# A helical minibinder against a Bacillota DUF2442 domain-containing protein

The surface covered by this minibinder lay mostly on strands of the target, a DUF2442 domain-containing protein from Bacillota, and extended onto a short stretch of helix. It was largely hydrophobic, made of valine, isoleucine, proline, methionine and tyrosine side chains, with some polar and charged groups among them.

Target sequence: MTGDIVRAQPLEDTILEIEYENGEVRVVNITPFLKGSLFEPLKNDSFFRKVFVNEETGTITWPNGADLCPDVLYMHSVPVSYTQKTGRVHRSSSKTGRVQP

Starting binder, 74 residues: MSKRIRAAKITLDLLEEYGGRSEKFSREEFEARVRREFGDEVSERELEEYKRNFDEFKPLHEEAYLEYLAAAAQ

At the start, binder helix 1 laid Arg4, Ile5, Ala8, Lys9, Thr11 and Leu12 across the target strands around Ile15, Val27, Val78 and Val80. Binder helix 3 followed the target from Tyr74 to Pro79, and its Glu56 formed a salt bridge with target Arg26. All structures and effects described here came from computation, and none was measured in an experiment.

Swaps always refer to binder residues. Each design was made from, and compared with, the baseline, meaning the best design up to that point.

## 1. Phe38Leu

Phe38Leu, in helix 2, left computed binding about the same. Neither the ring nor the smaller leucine made steady contact with the target. The salt bridge from binder Glu56 to target Arg26 disappeared, at no evident cost. The starting sequence remained the baseline.

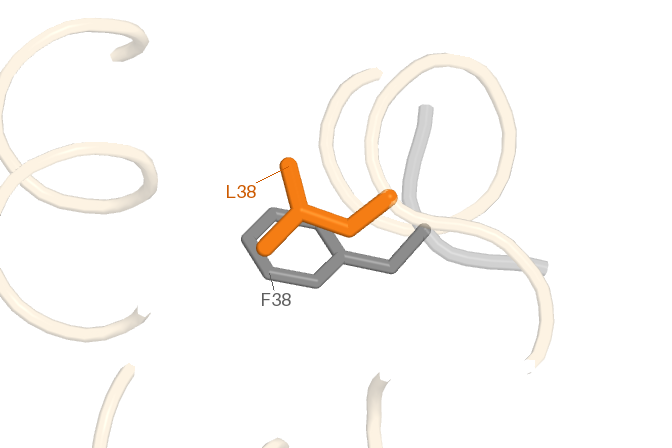
Phe38Leu, with the old side chain gray and the new one orange; target residues, blue in close-ups, are too distant to appear here. The close-ups each come from a single predicted structure, whose polar contacts are dashed; the text counts only contacts that most of the models share.

## 2. Leu12Ile, His61Glu and Tyr68Phe

With Leu12Ile, His61Glu and Tyr68Phe, computed binding went down sharply, and the binder could not be placed reliably. Binder Leu12 had rested among target Ile15, Val27, Val28, Asn29 and Val78. In binder helix 3, His61 had touched target His76, and Tyr68 had hydrogen-bonded to the backbone of target Pro32. Altered branching, a new charge or the missing hydroxyl could each have contributed.

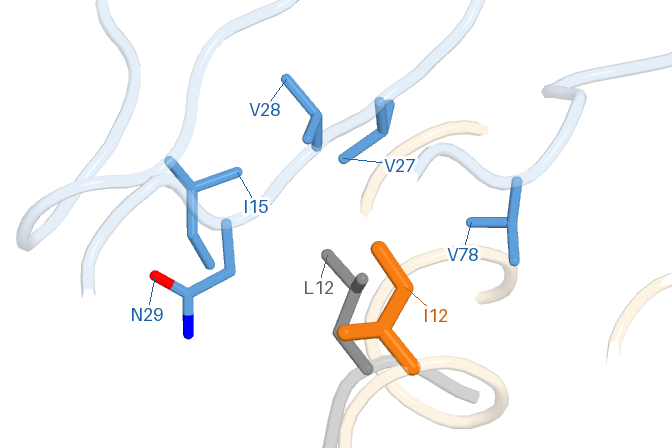
Leu12Ile among target Ile15, Val27, Val28, Asn29 and Val78.

## 3. Ile5Val, Glu16Met and Leu60Asn

Ile5Val, Glu16Met and Leu60Asn together were predicted to impair binding severely, and no dependable complex emerged. Binder Ile5 had covered target Val27 and Val80, and binder Leu60 had lain against target Tyr74 and Met75, while Glu16 in helix 1 had no regular partner. Shrinking one hydrophobic side chain and making another polar may have loosened both helices.

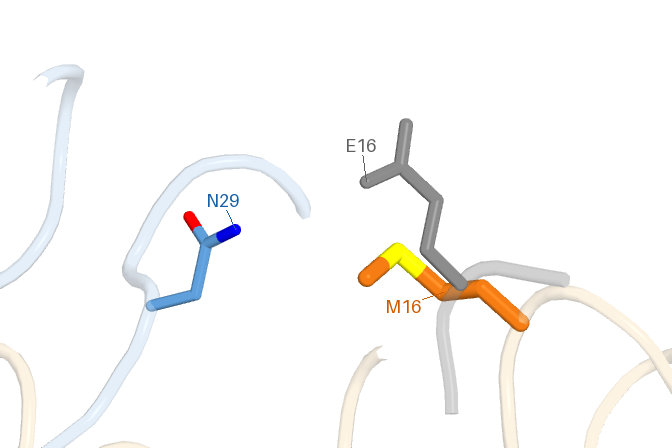
Glu16Met near target Asn29, overlaid on the earlier pose.

## 4. Ile5Val and Leu60Asn

Computed binding went down with Ile5Val and Leu60Asn, though less than in design 3. The valine still reached target Val27 and Val80, but the asparagine lost hold of target Tyr74 and Met75. A polar amide is a poor partner for those side chains, making Leu60Asn the likelier cause, although the swaps were not separated.

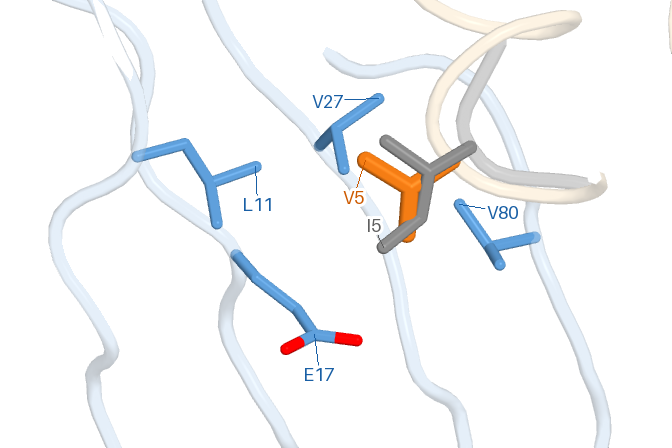
Ile5Val with target Leu11, Glu17, Val27 and Val80.

## 5. Ile5Trp, Phe57Leu and His61Ser

The swaps Ile5Trp, Phe57Leu and His61Ser sent computed binding far down and left the binder's position uncertain. Tryptophan may have been too bulky for the space over target Val27 and Val80. Meanwhile, helix 3 gave up the rings that had touched target Val78 and His76, so no single swap could be blamed.

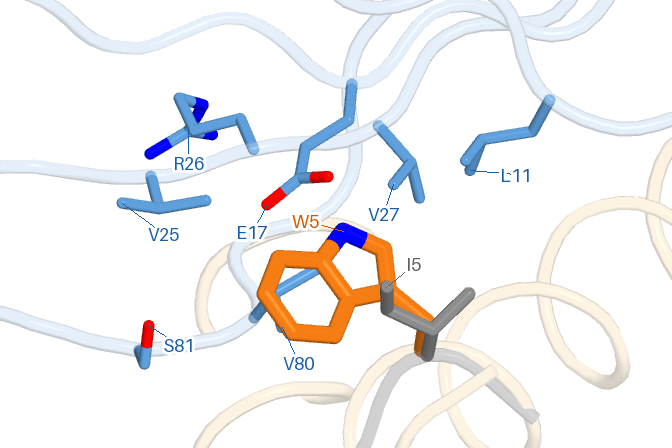
Ile5Trp overlaid on the earlier pose, near target residues including Leu11, Val27 and Val80.

## 6. Asn53Ala and Glu63Arg

Asn53Ala and Glu63Arg, both in helix 3, were predicted to improve binding. Alanine kept the asparagine's contact with target Pro79. The glutamate had only grazed target Met75, and the arginine found no lasting partner. Alanine favors helices and suits a nonpolar proline ring, which may have helped, but either swap could have supplied the gain. This design became the baseline.

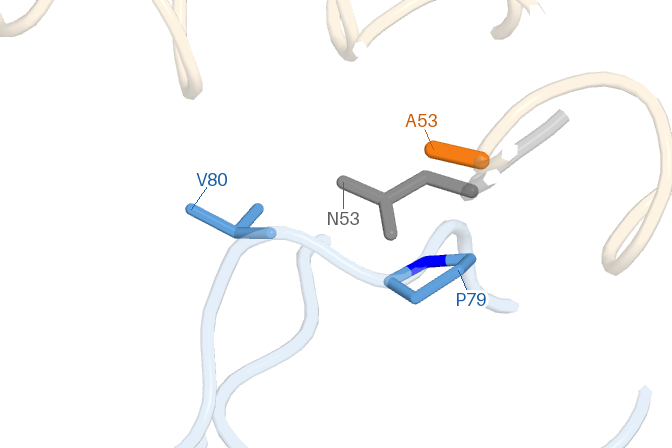
Asn53Ala beside target Pro79 and Val80.

## 7. Arg4Gln and Glu16Ile

Pairing Arg4Gln with Glu16Ile in helix 1 brought computed binding down steeply, with no trustworthy placement of the binder. Binder Arg4 had leaned on target Val80, and binder Glu16 had just brushed target Asn29. Arginine's long carbon stem may cover a valine better than glutamine can, though the isoleucine's share of the loss was unknown.

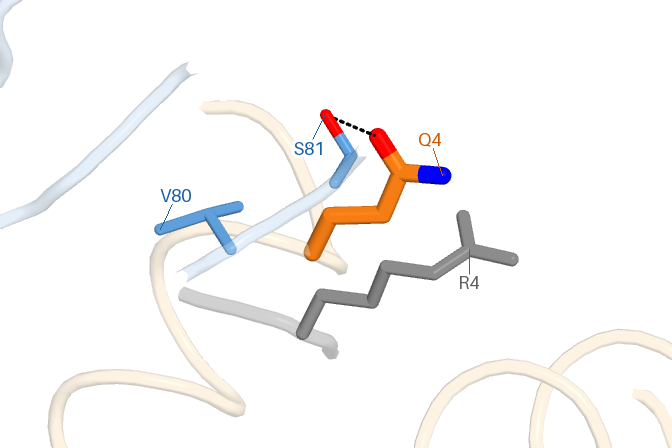
Arg4Gln beside target Val80 and Ser81.

## 8. Lys9Trp and Phe57Tyr

Lys9Trp with Phe57Tyr was predicted to impair binding greatly. In the baseline, binder Lys9 lay against target Glu12 and Ile15, and binder Phe57 against target Ser77 and Val78. A bulky indole or an added hydroxyl might have crowded these sites, but the modelled complex was too uncertain to show new contacts.

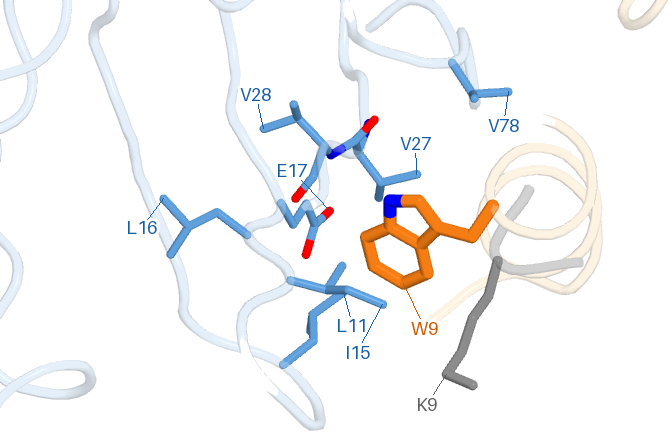
Lys9Trp overlaid on the earlier pose, near target residues including Leu11, Ile15 and Val27.

## 9. Lys9Ile, Glu16Met and Leu60Asn

Computed binding went far down under Lys9Ile, Glu16Met and Leu60Asn. The isoleucine kept target Ile15 but not Glu12, the methionine reached target Pro32, and the asparagine scarcely met target Met75. Binder Arg6 gained a salt bridge to target Glu12. However, binder Ile5 came off target Val27 and Val80, and binder Leu12 off target Ile15, suggesting that lost hydrophobic packing outweighed the new contacts.

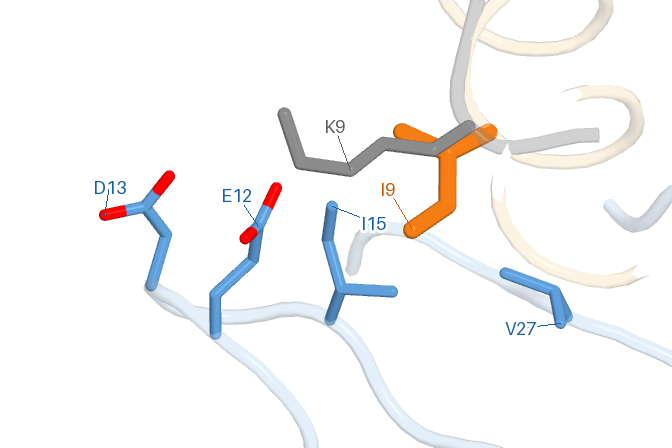
Lys9Ile with target Glu12, Asp13, Ile15 and Val27.

## 10. Lys9Ile

On its own, Lys9Ile was predicted to impair binding severely, and the binder had no well-defined position. Lysine had offered a carbon chain to target Ile15 and a positive charge near target Glu12. Losing that charge may have mattered in this baseline, but without reliable new contacts the cause remained open.

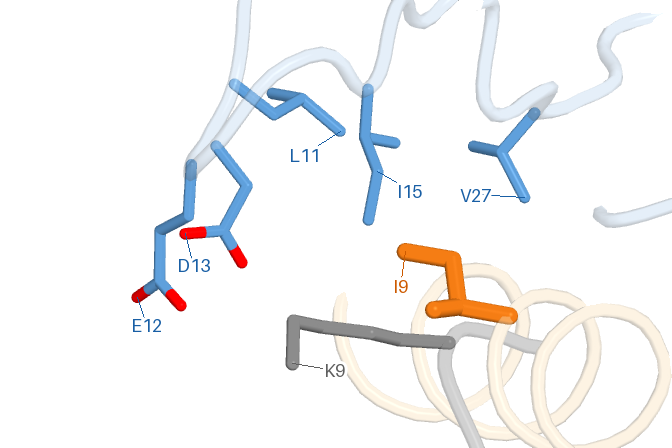
Lys9Ile overlaid on the earlier pose, with target Leu11, Glu12, Asp13, Ile15 and Val27.

## 11. Leu60Ala

The single swap Leu60Ala drove computed binding down sharply. Alanine could not reach target Tyr74 and Met75, and the binder shifted. Its Ala8 moved from target Val78 to Val80, its Leu12 left target Ile15, and its Ala53 and Phe57 picked up target Ser81 and Pro79, respectively. The leucine's bulk therefore appeared to help hold the whole binder in register.

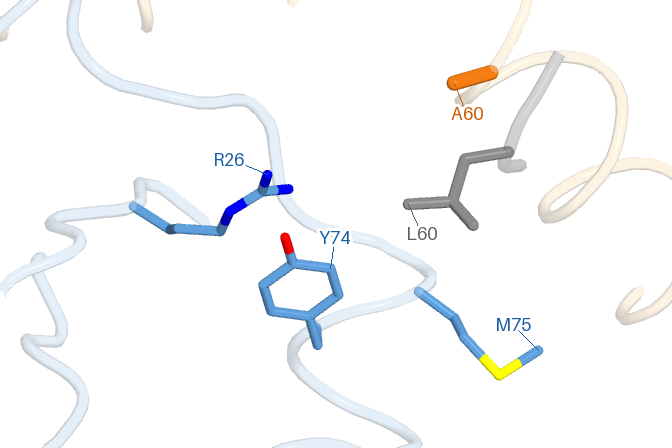
Leu60Ala facing target Arg26, Tyr74 and Met75.

## 12. Glu16Met

Computed binding held roughly level with Glu16Met. The glutamate's faint contact with target Asn29 gave way to methionine packing against target Thr31, and binder Lys9 gained a salt bridge to target Asp13. These additions brought no net benefit, which suggested a peripheral position, and the swap was not kept.

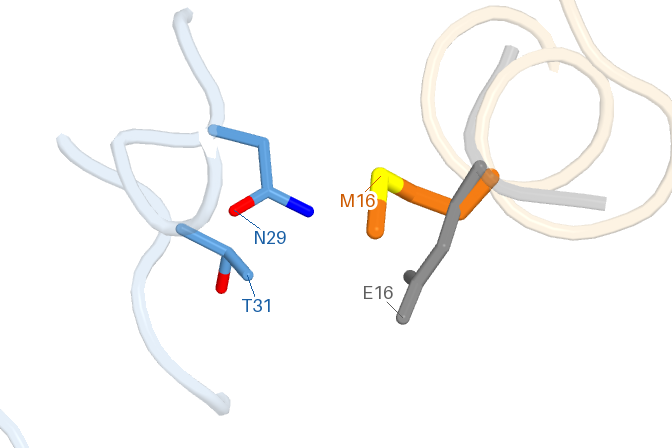
Glu16Met beside target Asn29 and Thr31.

## 13. Leu69Glu

Leu69Glu, late in helix 3, was predicted to impair binding greatly. Neither side chain touched the target consistently, yet the binder moved. Its Ala8 lost target Val78 and its Lys9 lost target Glu12, while helix 3 gained contacts with target Met75, Pro79 and Ser81. The effect was presumably indirect, perhaps because a charge disturbed the binder's own packing.

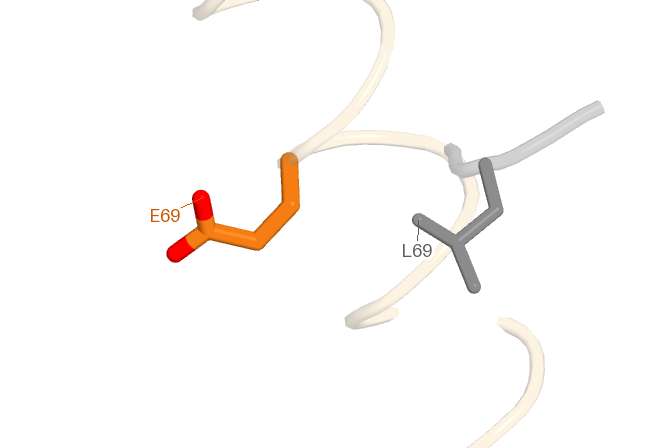
Leu69Glu, with the old binder overlaid on the new pose and no target residue close enough to draw.

## 14. Leu12Met and Phe57Asn

After Leu12Met and Phe57Asn, computed binding went far down, and no convincing bound arrangement was found. Both original side chains had converged on target Val78, one from each contacting helix, and the leucine had also covered target Ile15, Val27 and Val28. A flexible methionine and a small polar asparagine probably filled this hydrophobic region less well, though their separate effects were unresolved.

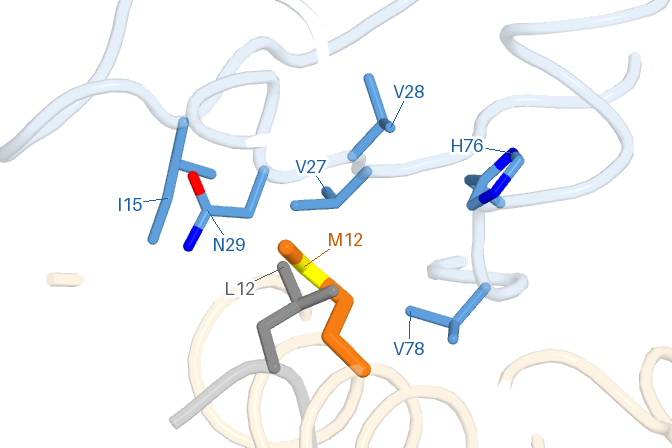
Leu12Met among target Ile15, Val27, Val28, Asn29, His76 and Val78.

## 15. Tyr65Glu

With Tyr65Glu in helix 3, computed binding went up. Neither residue made steady contact with the target, so the contacts did not explain the gain. Glutamate is generally comfortable on an exposed helix, which is one possible reason. This design became the baseline, carrying Tyr65Glu along with Asn53Ala and Glu63Arg.

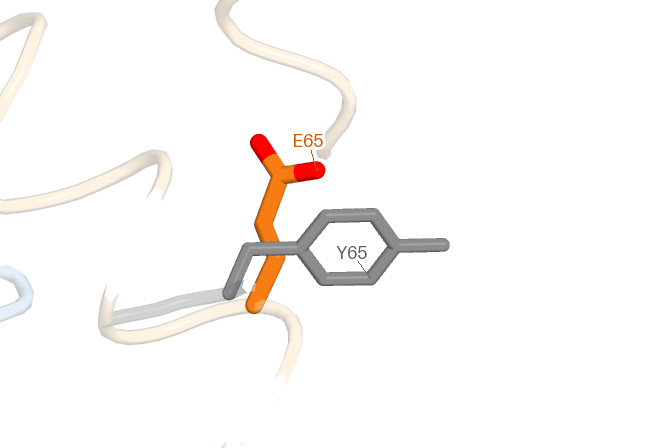
Tyr65Glu, with no target residue near enough to show.

## 16. Lys9Ile, Pro59Glu and Glu62Arg

The combination of Lys9Ile, Pro59Glu and Glu62Arg was predicted to improve binding. Isoleucine stayed against target Glu12 and Ile15, giving up the salt bridge that lysine made with that glutamate in the baseline. Binder positions 59 and 62 had no steady target partners before or after. Elsewhere, binder Ala8, Leu12 and Phe57 gained target Val27, Asn29 and His76, respectively, while binder Arg63 and Ala64 lost target Met75 and His76.

Removing a proline may have let helix 3 settle more favorably, but no variant isolated that effect. The contrast with design 10 suggested that isoleucine's suitability depended on the rest of the binder. All three swaps entered the baseline.

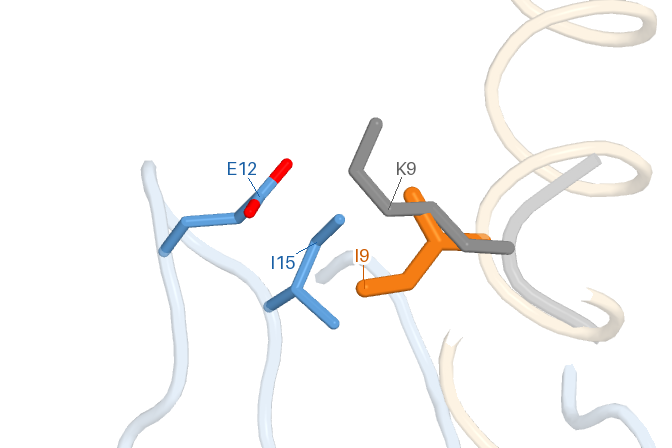
Lys9Ile against target Glu12 and Ile15.

## 17. Arg21Asn and Leu60Ala

Computed binding went down when Arg21Asn was combined with Leu60Ala. Binder position 21 sat in a loop and engaged the target in neither form. At binder position 60, alanine lost target Tyr74 and only skimmed Met75. Given design 11, that lost packing was the more plausible cause.

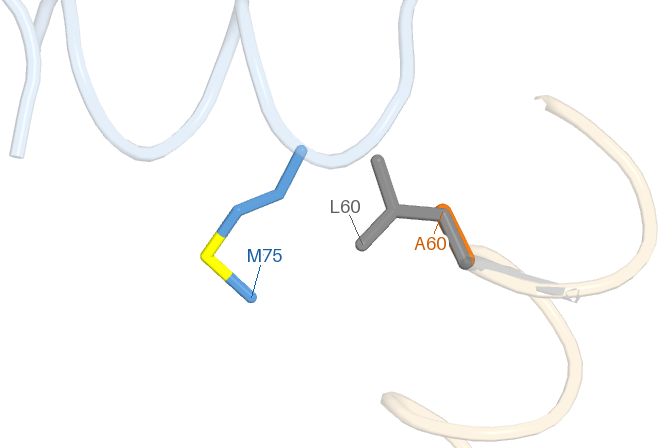
Leu60Ala near target Met75, with the old binder overlaid on the new pose.

## 18. Leu60His

Leu60His was predicted to impair binding. Where leucine had packed against target Tyr74 and Met75, histidine made only glancing contact with them and with target Arg26. Binder Ala64 regained target His76, but that did not compensate. A flat, polar ring apparently suited this patch less well than an aliphatic side chain of similar size.

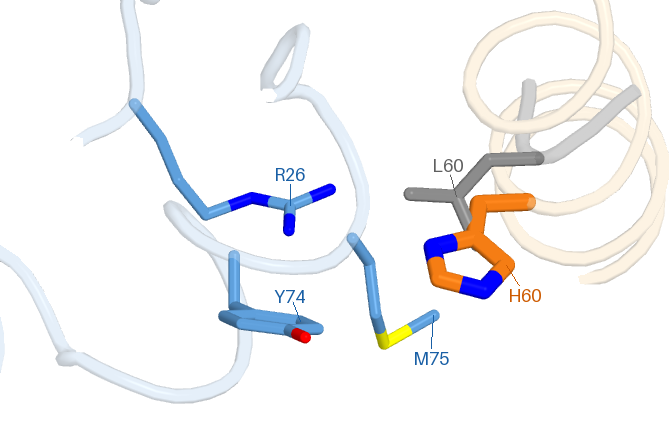
Leu60His facing target Arg26, Tyr74 and Met75.

## 19. Leu12Arg and Leu60Ile

Leu12Arg and Leu60Ile took computed binding down steeply, and the complex could not be modelled with confidence. Arginine would have brought a charge among target Ile15, Val27 and Val78, a likely source of the loss. Isoleucine's different branching against target Tyr74 and Met75 could not be judged separately.

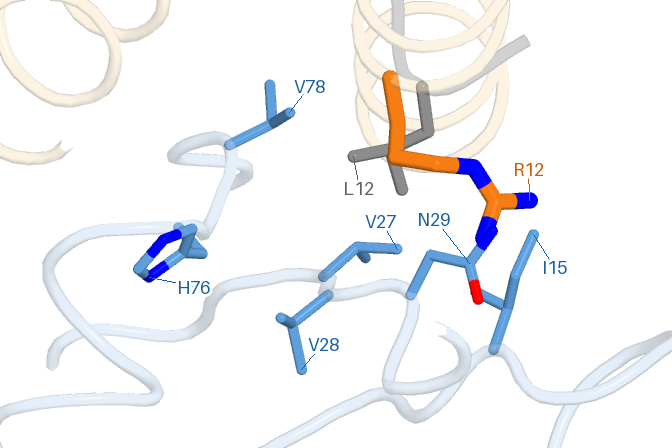
Leu12Arg overlaid on the earlier pose, among target Ile15, Val27, Val28, Asn29, His76 and Val78.

## The resulting binder

Design 16 was the best overall, with a confidently modelled interface and computed binding far above that of the start. It carried Lys9Ile, Asn53Ala, Pro59Glu, Glu62Arg, Glu63Arg and Tyr65Glu.

Final sequence: MSKRIRAAIITLDLLEEYGGRSEKFSREEFEARVRREFGDEVSERELEEYKRAFDEFKELHRRAELEYLAAAAQ

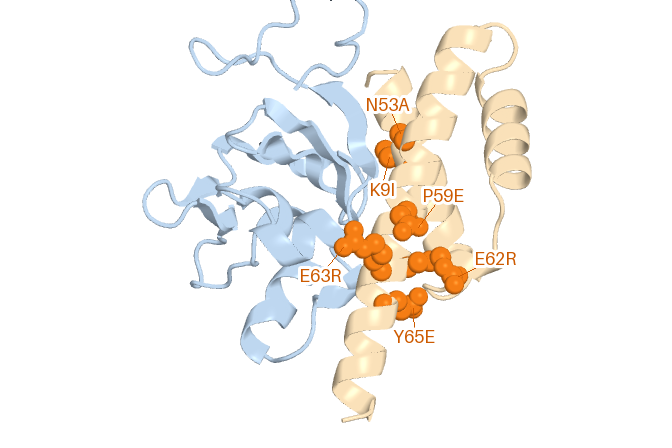
The final complex, with the target pale blue, the binder pale orange and the side chains that differ from the start as orange spheres.

## What this target wants from a binder

The predictions favored hydrophobic coverage from two helices. On binder helix 1, Ile5, a small Ala8 and Leu12 covered the target patch of Ile15, Val27, Val78 and Val80, supported by binder Arg4 and Thr11. Binder position 9 suited lysine or, only in the final background, isoleucine against target Glu12 and Ile15.

On binder helix 3, the favored arrangement put Ala53 on target Pro79, an acidic Glu56 by target Arg26, an aromatic Phe57 along target His76 to Val78, and Ala64 on target Met75. The clearest preference was for binder Leu60 against target Tyr74 and Met75, where alanine and histidine each lowered computed binding on their own. Support for binder Arg4, Ile5, Leu12 and Phe57 was less direct, because they were only changed alongside other residues.

The predictions argued against small or polar side chains at binder position 60 and, more tentatively, against added bulk or charge in the hydrophobic center. Positions outside the interface also mattered: glutamate raised computed binding at binder position 65 but lowered it sharply at 69.